# Tuning a minibinder against an MpsC domain protein

The target is a Na+-translocating membrane potential-generating system MpsC domain-containing protein from Cyanophyceae, possibly just one domain of it: MQDPVPANNNTGQSLERQVLEKALGLPSASFASAEHSSSIEAQTRPIIDELLRTTSAAIMQLYEERLGKPPRLVSCNLISDRLVVWIEDSITPVEKFLFSEGNQEAQRLCSTVDRLMYQRLAALVERHLKVSVITMTADTCYENGCTGLIAKLSMLSST

The starting binder has 67 residues: NKRKEEIRRELKELKKILKRLSEDDDELEKIKSGRKYNLSGVEVNNDELLEEYFEAFQITEKLLESL

Here is the predicted structure of the unmutated complex.
Amino acid sequence: MQDPVPANNNTGQSLERQVLEKALGLPSASFASAEHSSSIEAQTRPIIDELLRTTSAAIMQLYEERLGKPPRLVSCNLISDRLVVWIEDSITPVEKFLFSEGNQEAQRLCSTVDRLMYQRLAALVERHLKVSVITMTADTCYENGCTGLIAKLSMLSST
Amino acid sequence: NKRKEEIRRELKELKKILKRLSEDDDELEKIKSGRKYNLSGVEVNNDELLEEYFEAFQITEKLLESL
């Protein structure tokens, strides 16, 4: 490939590569001389997977610290610029009790607990992956005790 | 009476959870105001979530007082 680096050296970079560069403190130019893009992806994917694994572990800890119990399973997957988080056994005994009451006030209390957790999840993701969460969709299924979250991410650091 | 005690116990646990979610609110305060996201089909921002916390805490205390 060419020796000259284009003025816009971020052209064509995936969010996954940008997350890796930010998390490791690498300057963007360190990847400018890559000879083969499939080789770069093979080298960077295990590091991204480790970041996702540590993020999943941090989510487990967040649930234990704030709700008093860890979930059974947390998985994080990064697909293009979207983070998908799946959390099994995410609801507390008190939320199960409130859901079983079925009245509108009890449902509102459950929703408030979940939405406060979703906000902390967004902050955790931003901190661990060094990204901004642009939009986020999250929901909890009380019948199955599972929580799903999809977040669109950006590498824009302070604005 | 056993049912009232069960409800009281669960509401006290809910109150503890709400307090832990609000503890050291640096994370909530650092989240940019005006950011919007879709939670179960309802668009909300972070400032509205803090108000919901205060309302949920008040509702929980009122329920406990009524027992």
């Amino acid at each position: 490939m060419q020796d000259p680096v284009p003025a816009n050296n971020n052209t064509g970079q995936s969010l996954e590569r940008q997350v890796l560069e930010k998390a490791l403190g690498l300057p963007s130019a360190s990847f400018a001389s890559a000879e083969h893009s499939s080789s770069i992806e093979a080298q960077t994917r295990p590091i991204i997977d480790e970041l996702l694994r540590t993020t999943s572990a941090a989510i487990m800890q967040l649930y234990e610290e704030r709700l008093g119990k860890p979930p059974r399973l947390v998985s994080c997957n990064l697909i293009s610029d979207r983070l998908v988080v799946w959390i099994e056994d995410s609801i507390t005994p008190v939320e199960k009790f409130l859901f079983s009451e079925g009245n509108q006030e009890a449902q509102r209390l459950c929703s408030t607990v979940d939405r406060l957790m979703y906000q902390r999840l967004a902050a955790l993701v931003e901190r661990h992956l060094k990204v901004s969460v642009i939009t986020m969709t999250a929901d909890t299924c009380y019948e199955n005790g599972c929580t799903g979250l999809i977040a669109k991410l950006s590498m824009l650091s302070s604005t | 009476n056993k049912r009232k005690e069960e409800i009281r116990r669960e509401l006290k646990e809910l109150k503890k959870i709400l307090k832990r979610l609000s503890e050291d609110d640096d994370e909530l305060e650092k989240i940019k105001s005006g950011r919007k996201y879709n939670l179960s089909g309802v668009e909300v921002n972070n400032d509205e979530l803090l108000e919901e916390y205060f309302e949920a805490f008040q509702i929980t205390e009122k329920l406990l007082e009524s027992l």

The site spans target helices carrying Leu67, Phe97, Leu98 and Leu109 through Arg120, plus a strand around Met136. The binder meets it with three helices and a short strand. Every structure and binding outcome here is computed, and none is measured. Each design mutates the parent sequence, meaning the best binder so far.

## Design 1

Problem: Leu14, in the binder's first helix, packs against target Leu98 and Leu109. With threonine in its place, does predicted binding go down?

Solution: Yes, it goes down, and no reliable pose emerges. Threonine is probably too short and polar for this hydrophobic patch.

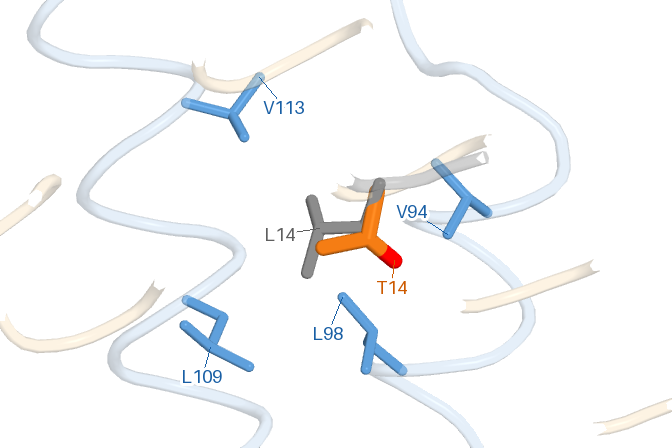
Threonine at 14, overlaid on the parent's pose near target Leu98 and Leu109, with the old side chain gray, the new orange and target residues blue. Each close-up shows one of several predicted models, with close polar atoms joined by dashes; the text counts only contacts that most of the models share.

## Design 2

Problem: Binder Asn38 forms backbone hydrogen bonds with target Met136 and Ala138, while loop residue Asn45 has no steady contact. Does glutamine in place of Asn38, with threonine in place of Asn45, sacrifice predicted strength?

Solution: No, strength is about preserved, and the parent stays. Gln38 keeps the Met136 bond and rests on target Thr135, while Thr45 stays free. Backbone pairing probably tolerates different side chains.

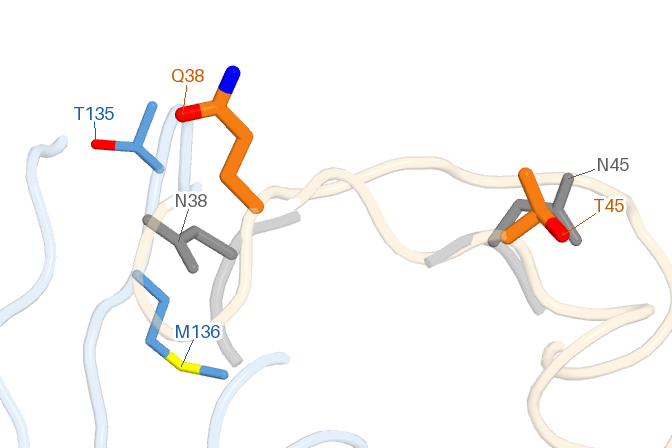
Glutamine at 38 and threonine at 45, with target Thr135 and Met136 and the old binder overlaid on the new pose.

## Design 3

Problem: Ile17, in the first helix, rests on target Leu67 and Thr92. Is tyrosine in its place a predicted help, a hindrance or neither?

Solution: A hindrance. The model cannot place the binder confidently, perhaps because the ring fits poorly where isoleucine sat.

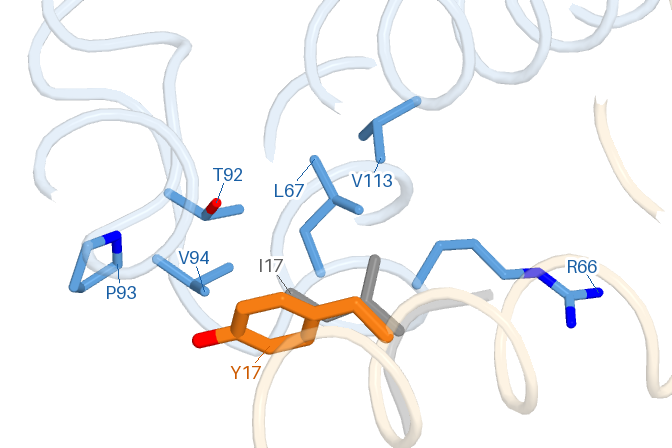
Tyrosine at 17 near target Leu67, Thr92 and Val113.

## Design 4

Problem: The binder's loop residue Lys36 grazes target Thr135, and Tyr53, in its third helix, packs against target Leu116. What do proline in place of Lys36 and glycine in place of Tyr53 do to predicted affinity?

Solution: They raise it, and this becomes the parent. Pro36 has no steady contact and Gly53 only brushes target Thr112, but binder Ile31 and Leu39 gain packing on target Arg120 and Met136, respectively. The binder may settle better, though neither mutation can be credited alone.

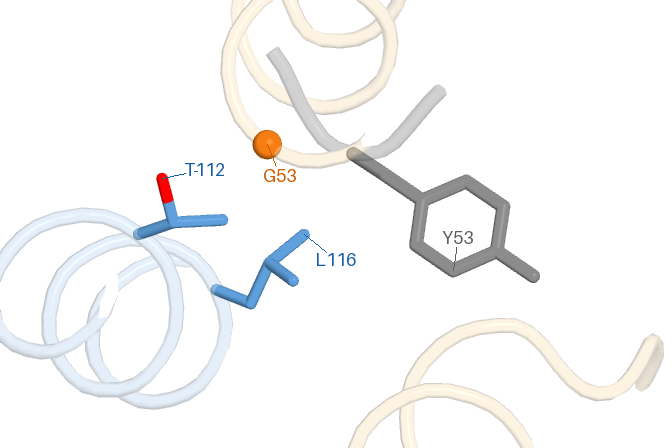
Glycine at 53 near target Thr112 and Leu116.

## Design 5

Problem: Arg20, in the first helix, packs against target Arg66 and hydrogen-bonds to its backbone. Does lysine in its place cost any predicted binding?

Solution: Yes, a great deal, leaving no trustworthy pose. Lysine keeps the charge, so arginine's reach and flat hydrogen-bonding group probably matter.

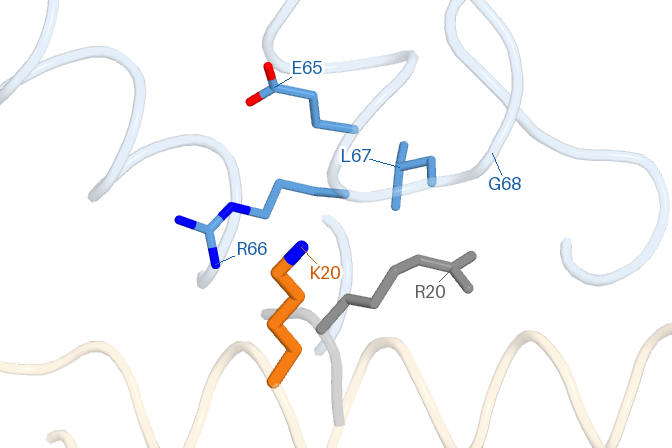
Lysine at 20 beside target Arg66 and Leu67.

## Design 6

Problem: Binder Ile17 now touches target Leu67, Thr92 and Val113. Is threonine in its place a predicted gain, loss or wash?

Solution: A large loss, with the docking uncertain. Both smaller threonine and larger tyrosine fare worse, suggesting a need for a mid-sized hydrophobic group.

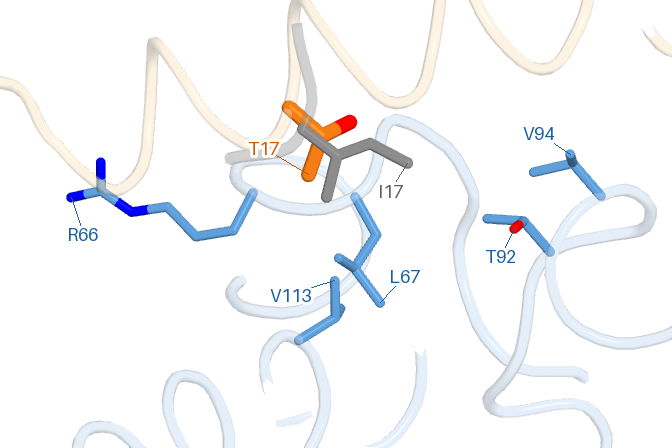
Threonine at 17 near target Leu67, Thr92 and Val113.

## Design 7

Problem: Leu49, in the third helix, lies against target Arg115, Leu116 and Gln119. With serine in its place, does predicted binding drop?

Solution: Yes, steeply, and no convincing complex forms. Serine likely leaves this surface uncovered.

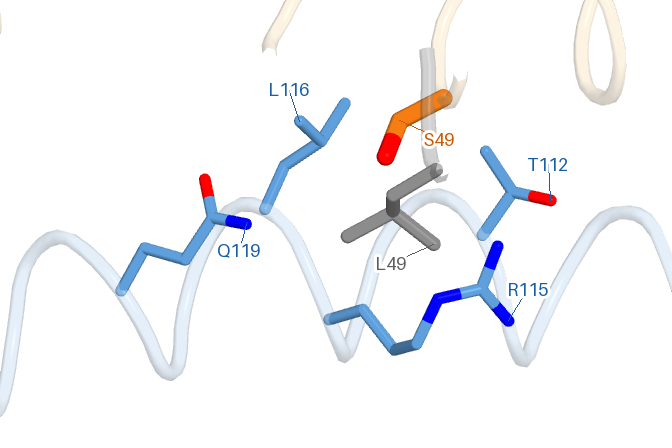
Serine at 49 near target Arg115, Leu116 and Gln119.

## Design 8

Problem: Binder Ile17 sits against target Leu67, Thr92 and Val113, and Ile31, in the second helix, against target Gln119 and Arg120. Does glutamate in place of Ile17, with leucine in place of Ile31, sacrifice predicted strength?

Solution: Yes, heavily, and the pose is unresolved. Charge at hydrophobic position 17 is a plausible cause, but the mutations are not separated.

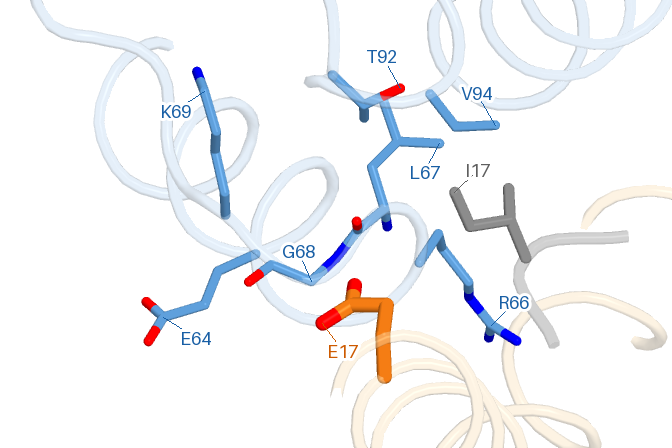
Glutamate at 17, overlaid on the parent's pose near target Leu67, Thr92 and Val94.

## Design 9

Problem: Glu10, in the first helix, leans on target Val94 and Phe97. What is the predicted verdict on alanine in its place: help, hindrance or neither?

Solution: A help, giving a new parent. Ala10 packs against target Phe97 and Leu98, and binder Leu11 also reaches Leu98, although some contacts elsewhere lapse. A small, uncharged side chain probably lets the helix nestle into this greasy patch.

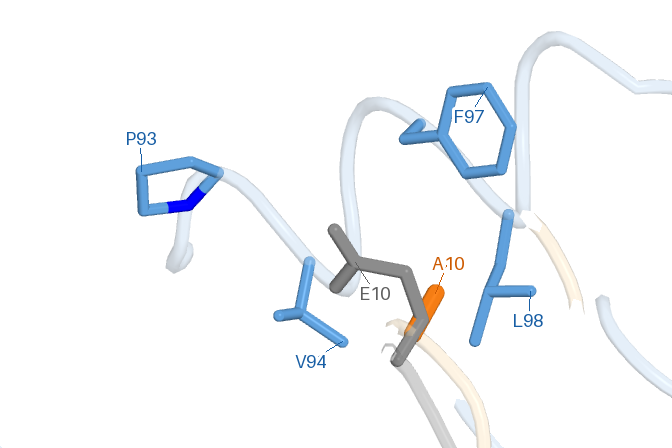
Alanine at 10 near target Val94, Phe97 and Leu98.

## Design 10

Problem: Binder Leu49 still covers target Arg115, Leu116 and Gln119. What does glycine in its place do to predicted affinity?

Solution: It lowers it. Gly49 hardly reaches Leu116 and Gln119. As with serine, lost hydrophobic bulk is the likely cause.

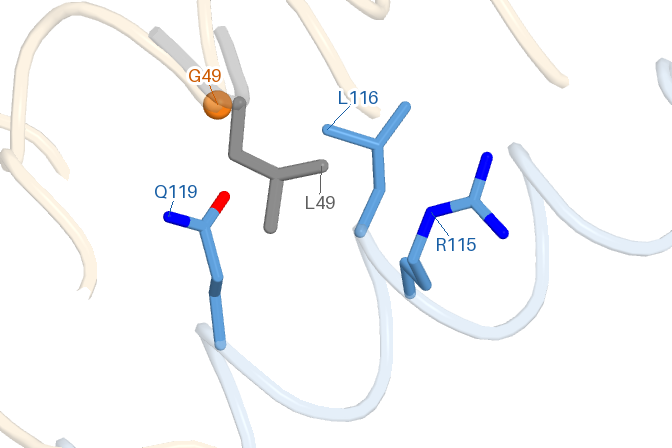
Glycine at 49 near target Arg115, Leu116 and Gln119.

## Design 11

Problem: Leu11, in the first helix, contacts target Leu98. Does glutamate in its place cost any predicted binding?

Solution: Yes, much is lost, and no dependable pose remains. A carboxylate probably suits this nonpolar contact poorly.

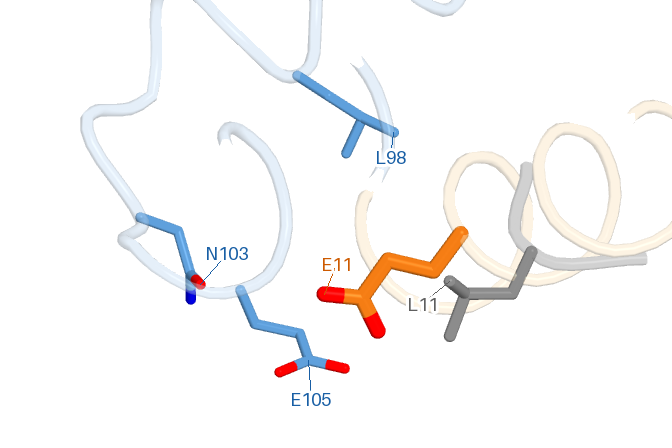
Glutamate at 11 near target Leu98 and Glu105.

## Design 12

Problem: Binder Ile31 packs against target Gln119 and Arg120. Is serine in its place a predicted gain, loss or wash?

Solution: A wash, so the parent stays. Ser31 touches target Ala123 and hydrogen-bonds to target Glu126, while binder Leu28 takes over the old contacts, which may compensate.

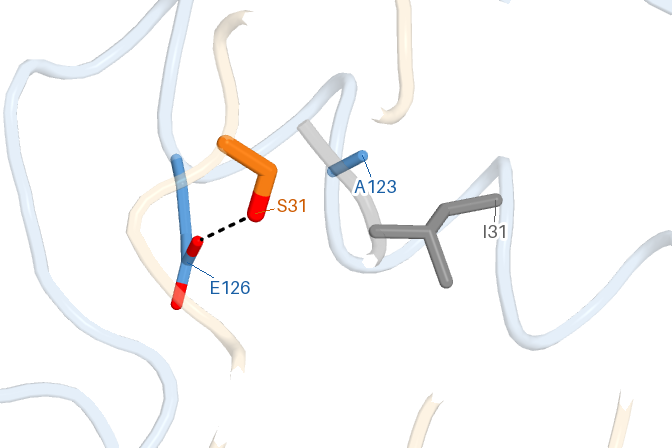
Serine at 31 with target Ala123 and Glu126, the old binder overlaid on the new pose.

## Design 13

Problem: Ser22, late in the first helix, has no steady target contact. With leucine in its place, does predicted binding go down?

Solution: No, it goes up, and the mutation is kept. Leu22 reaches target Leu116, plausibly extending the hydrophobic interface.

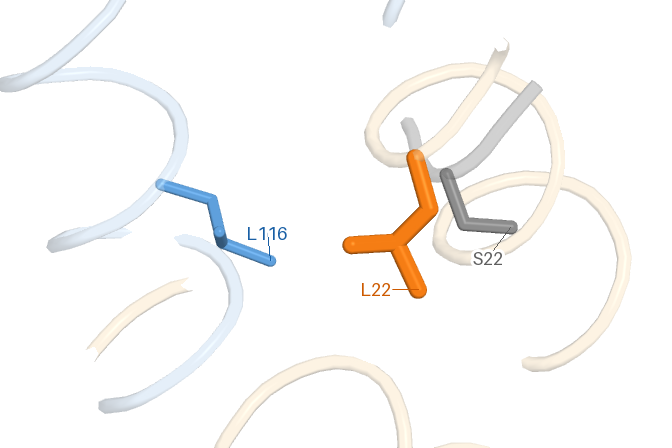
Leucine at 22 beside target Leu116.

## Design 14

Problem: Glu6, in the first helix, rests on target Phe97. Binder Asn38 touches target Thr135 and pairs with the Met136 backbone. Does lysine in place of Glu6, with glutamine in place of Asn38, sacrifice predicted strength?

Solution: No, strength improves, and both join the parent. Each keeps its predecessor's contacts, while binder Glu27 gains salt bridges to target Arg66 and Arg120. These may help, but neither mutation's share is isolated.

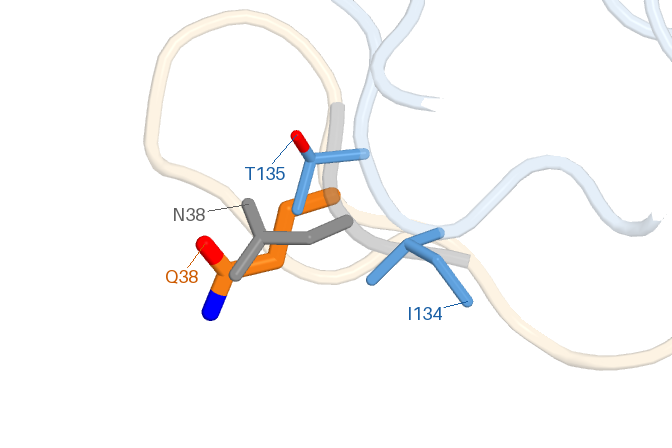
Glutamine at 38 near target Ile134 and Thr135.

## Design 15

Problem: Asp25, in the second helix, has no steady contact. Asn46, in the third, hydrogen-bonds to target Gln119 through backbone and side chain. Is valine in place of Asp25, with threonine in place of Asn46, a predicted help, hindrance or neither?

Solution: A hindrance. Val25 stays free, and Thr46 bonds to Gln119 without the backbone link. That loss may matter, though either mutation could be responsible.

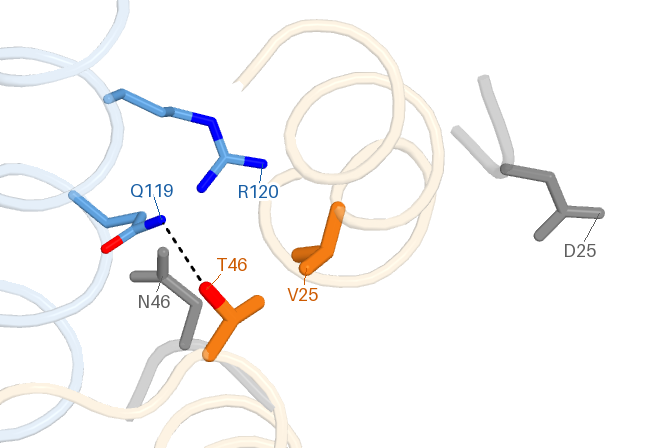
Threonine at 46 and valine at 25, with target Gln119 and Arg120.

## Design 16

Problem: The binder's loop residue Arg35 skims target Glu126 and Ser132 through Ile134. What does phenylalanine in its place do to predicted affinity?

Solution: It lowers it. Phe35 finds no steady partner, and binder Glu27 loses its salt bridges. Arginine's charge may suit the neighborhood of Glu126.

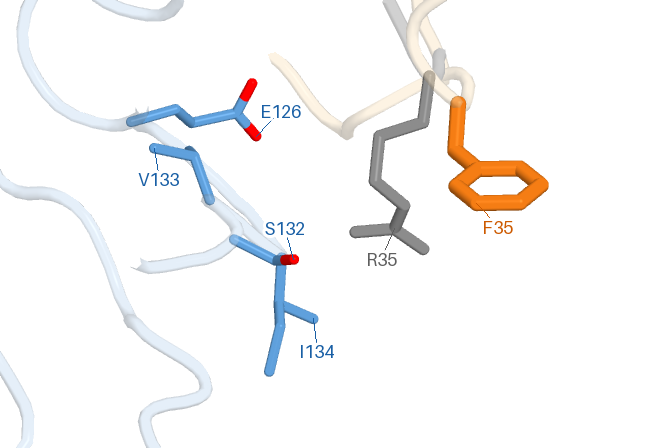
Phenylalanine at 35 near target Glu126 and Ser132 through Ile134.

## Design 17

Problem: Binder Arg35 lies lightly against target Glu126, and loop residue Ser40 hydrogen-bonds to the backbone of target Met136 and Ala138. Does phenylalanine in place of Arg35, with glutamine in place of Ser40, cost any predicted binding?

Solution: Yes, binding weakens. Gln40 keeps those bonds and adds packing on target Thr137, but Phe35 again lacks a partner and could alone account for the decline.

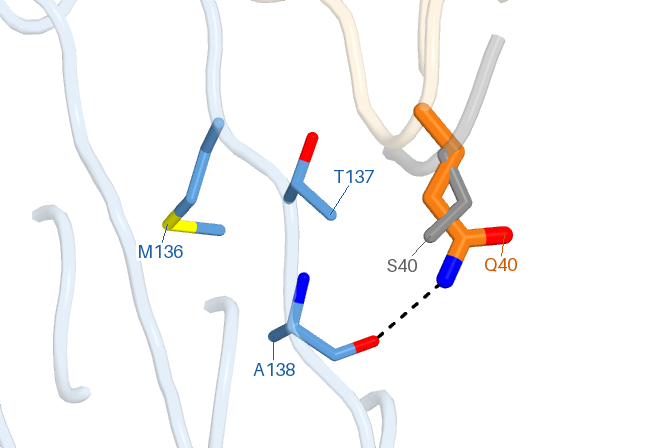
Glutamine at 40 beside target Met136, Thr137 and Ala138.

## Design 18

Problem: Glu52, in the third helix, hydrogen-bonds to target Thr112 and forms a salt bridge with target Arg115. Is arginine in its place a predicted gain, loss or wash?

Solution: A large loss. Arg52 puts positive charge beside Arg115, probably turning attraction into repulsion.

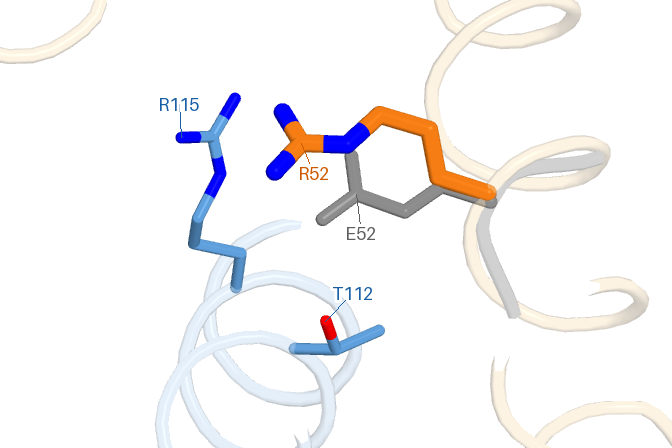
Arginine at 52 near target Thr112 and Arg115.

## Design 19

Problem: Binder Gln38 touches target Thr135 and pairs with the Met136 backbone. With tyrosine in its place, does predicted binding fall?

Solution: No, it stays about level, and the parent stands. Tyr38 adds backbone bonds to target Ile134 and Thr135 without evident benefit, again suggesting a tolerant position.

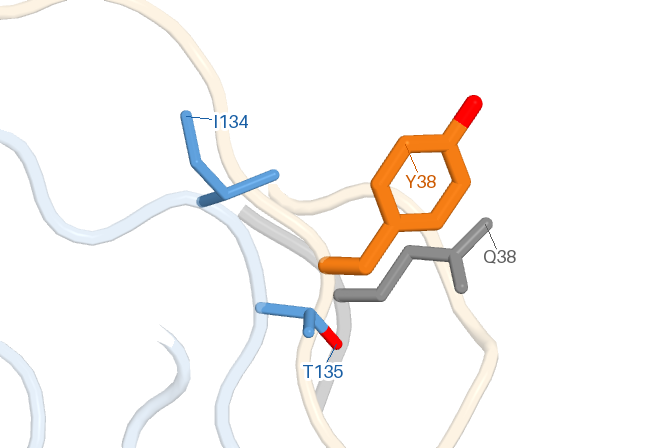
Tyrosine at 38 near target Ile134 and Thr135.

## What this target wants

The best binder is design 14, carrying Lys6, Ala10, Leu22, Pro36, Gln38 and Gly53. It has a confidently modelled interface and is predicted to bind far better than the start.

Its sequence is: NKRKEKIRRALKELKKILKRLLEDDDELEKIKSGRPYQLSGVEVNNDELLEEGFEAFQITEKLLESL

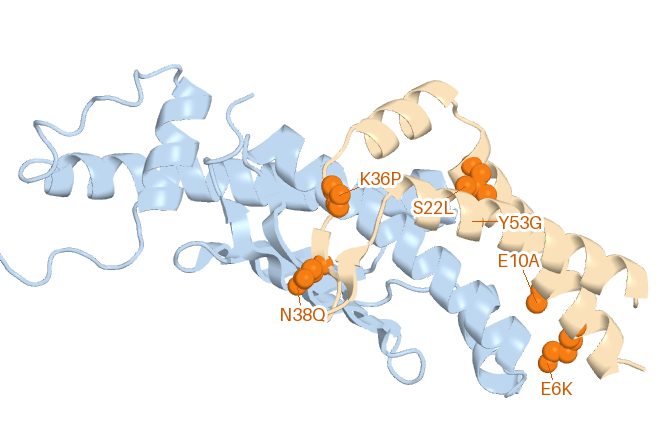
The final complex, with the target pale blue, the binder pale orange and side chains changed from the start as orange spheres.

The predictions favor a hydrophobic first helix face: small alanine at binder position 10, leucines at 11 and 14 against target Leu98, and isoleucine at 17 against target Leu67 and Val113. Leucine at 22 is also favored, although its contact does not persist in the final model. The third helix does best with Leu49 over target Arg115 and Gln119.

Among polar contacts, the models favor binder Arg20 at the target Arg66 backbone, binder Glu52 opposite target Arg115, and keeping binder Arg35. The binder's strand pairs with target Met136, with latitude at position 38, and position 31 accepts serine.

The predictions argue against shrinking or adding polarity at binder positions 14, 17 and 49, and against glutamate at 11, tyrosine at 17, lysine at 20, phenylalanine at 35 and positive charge at 52.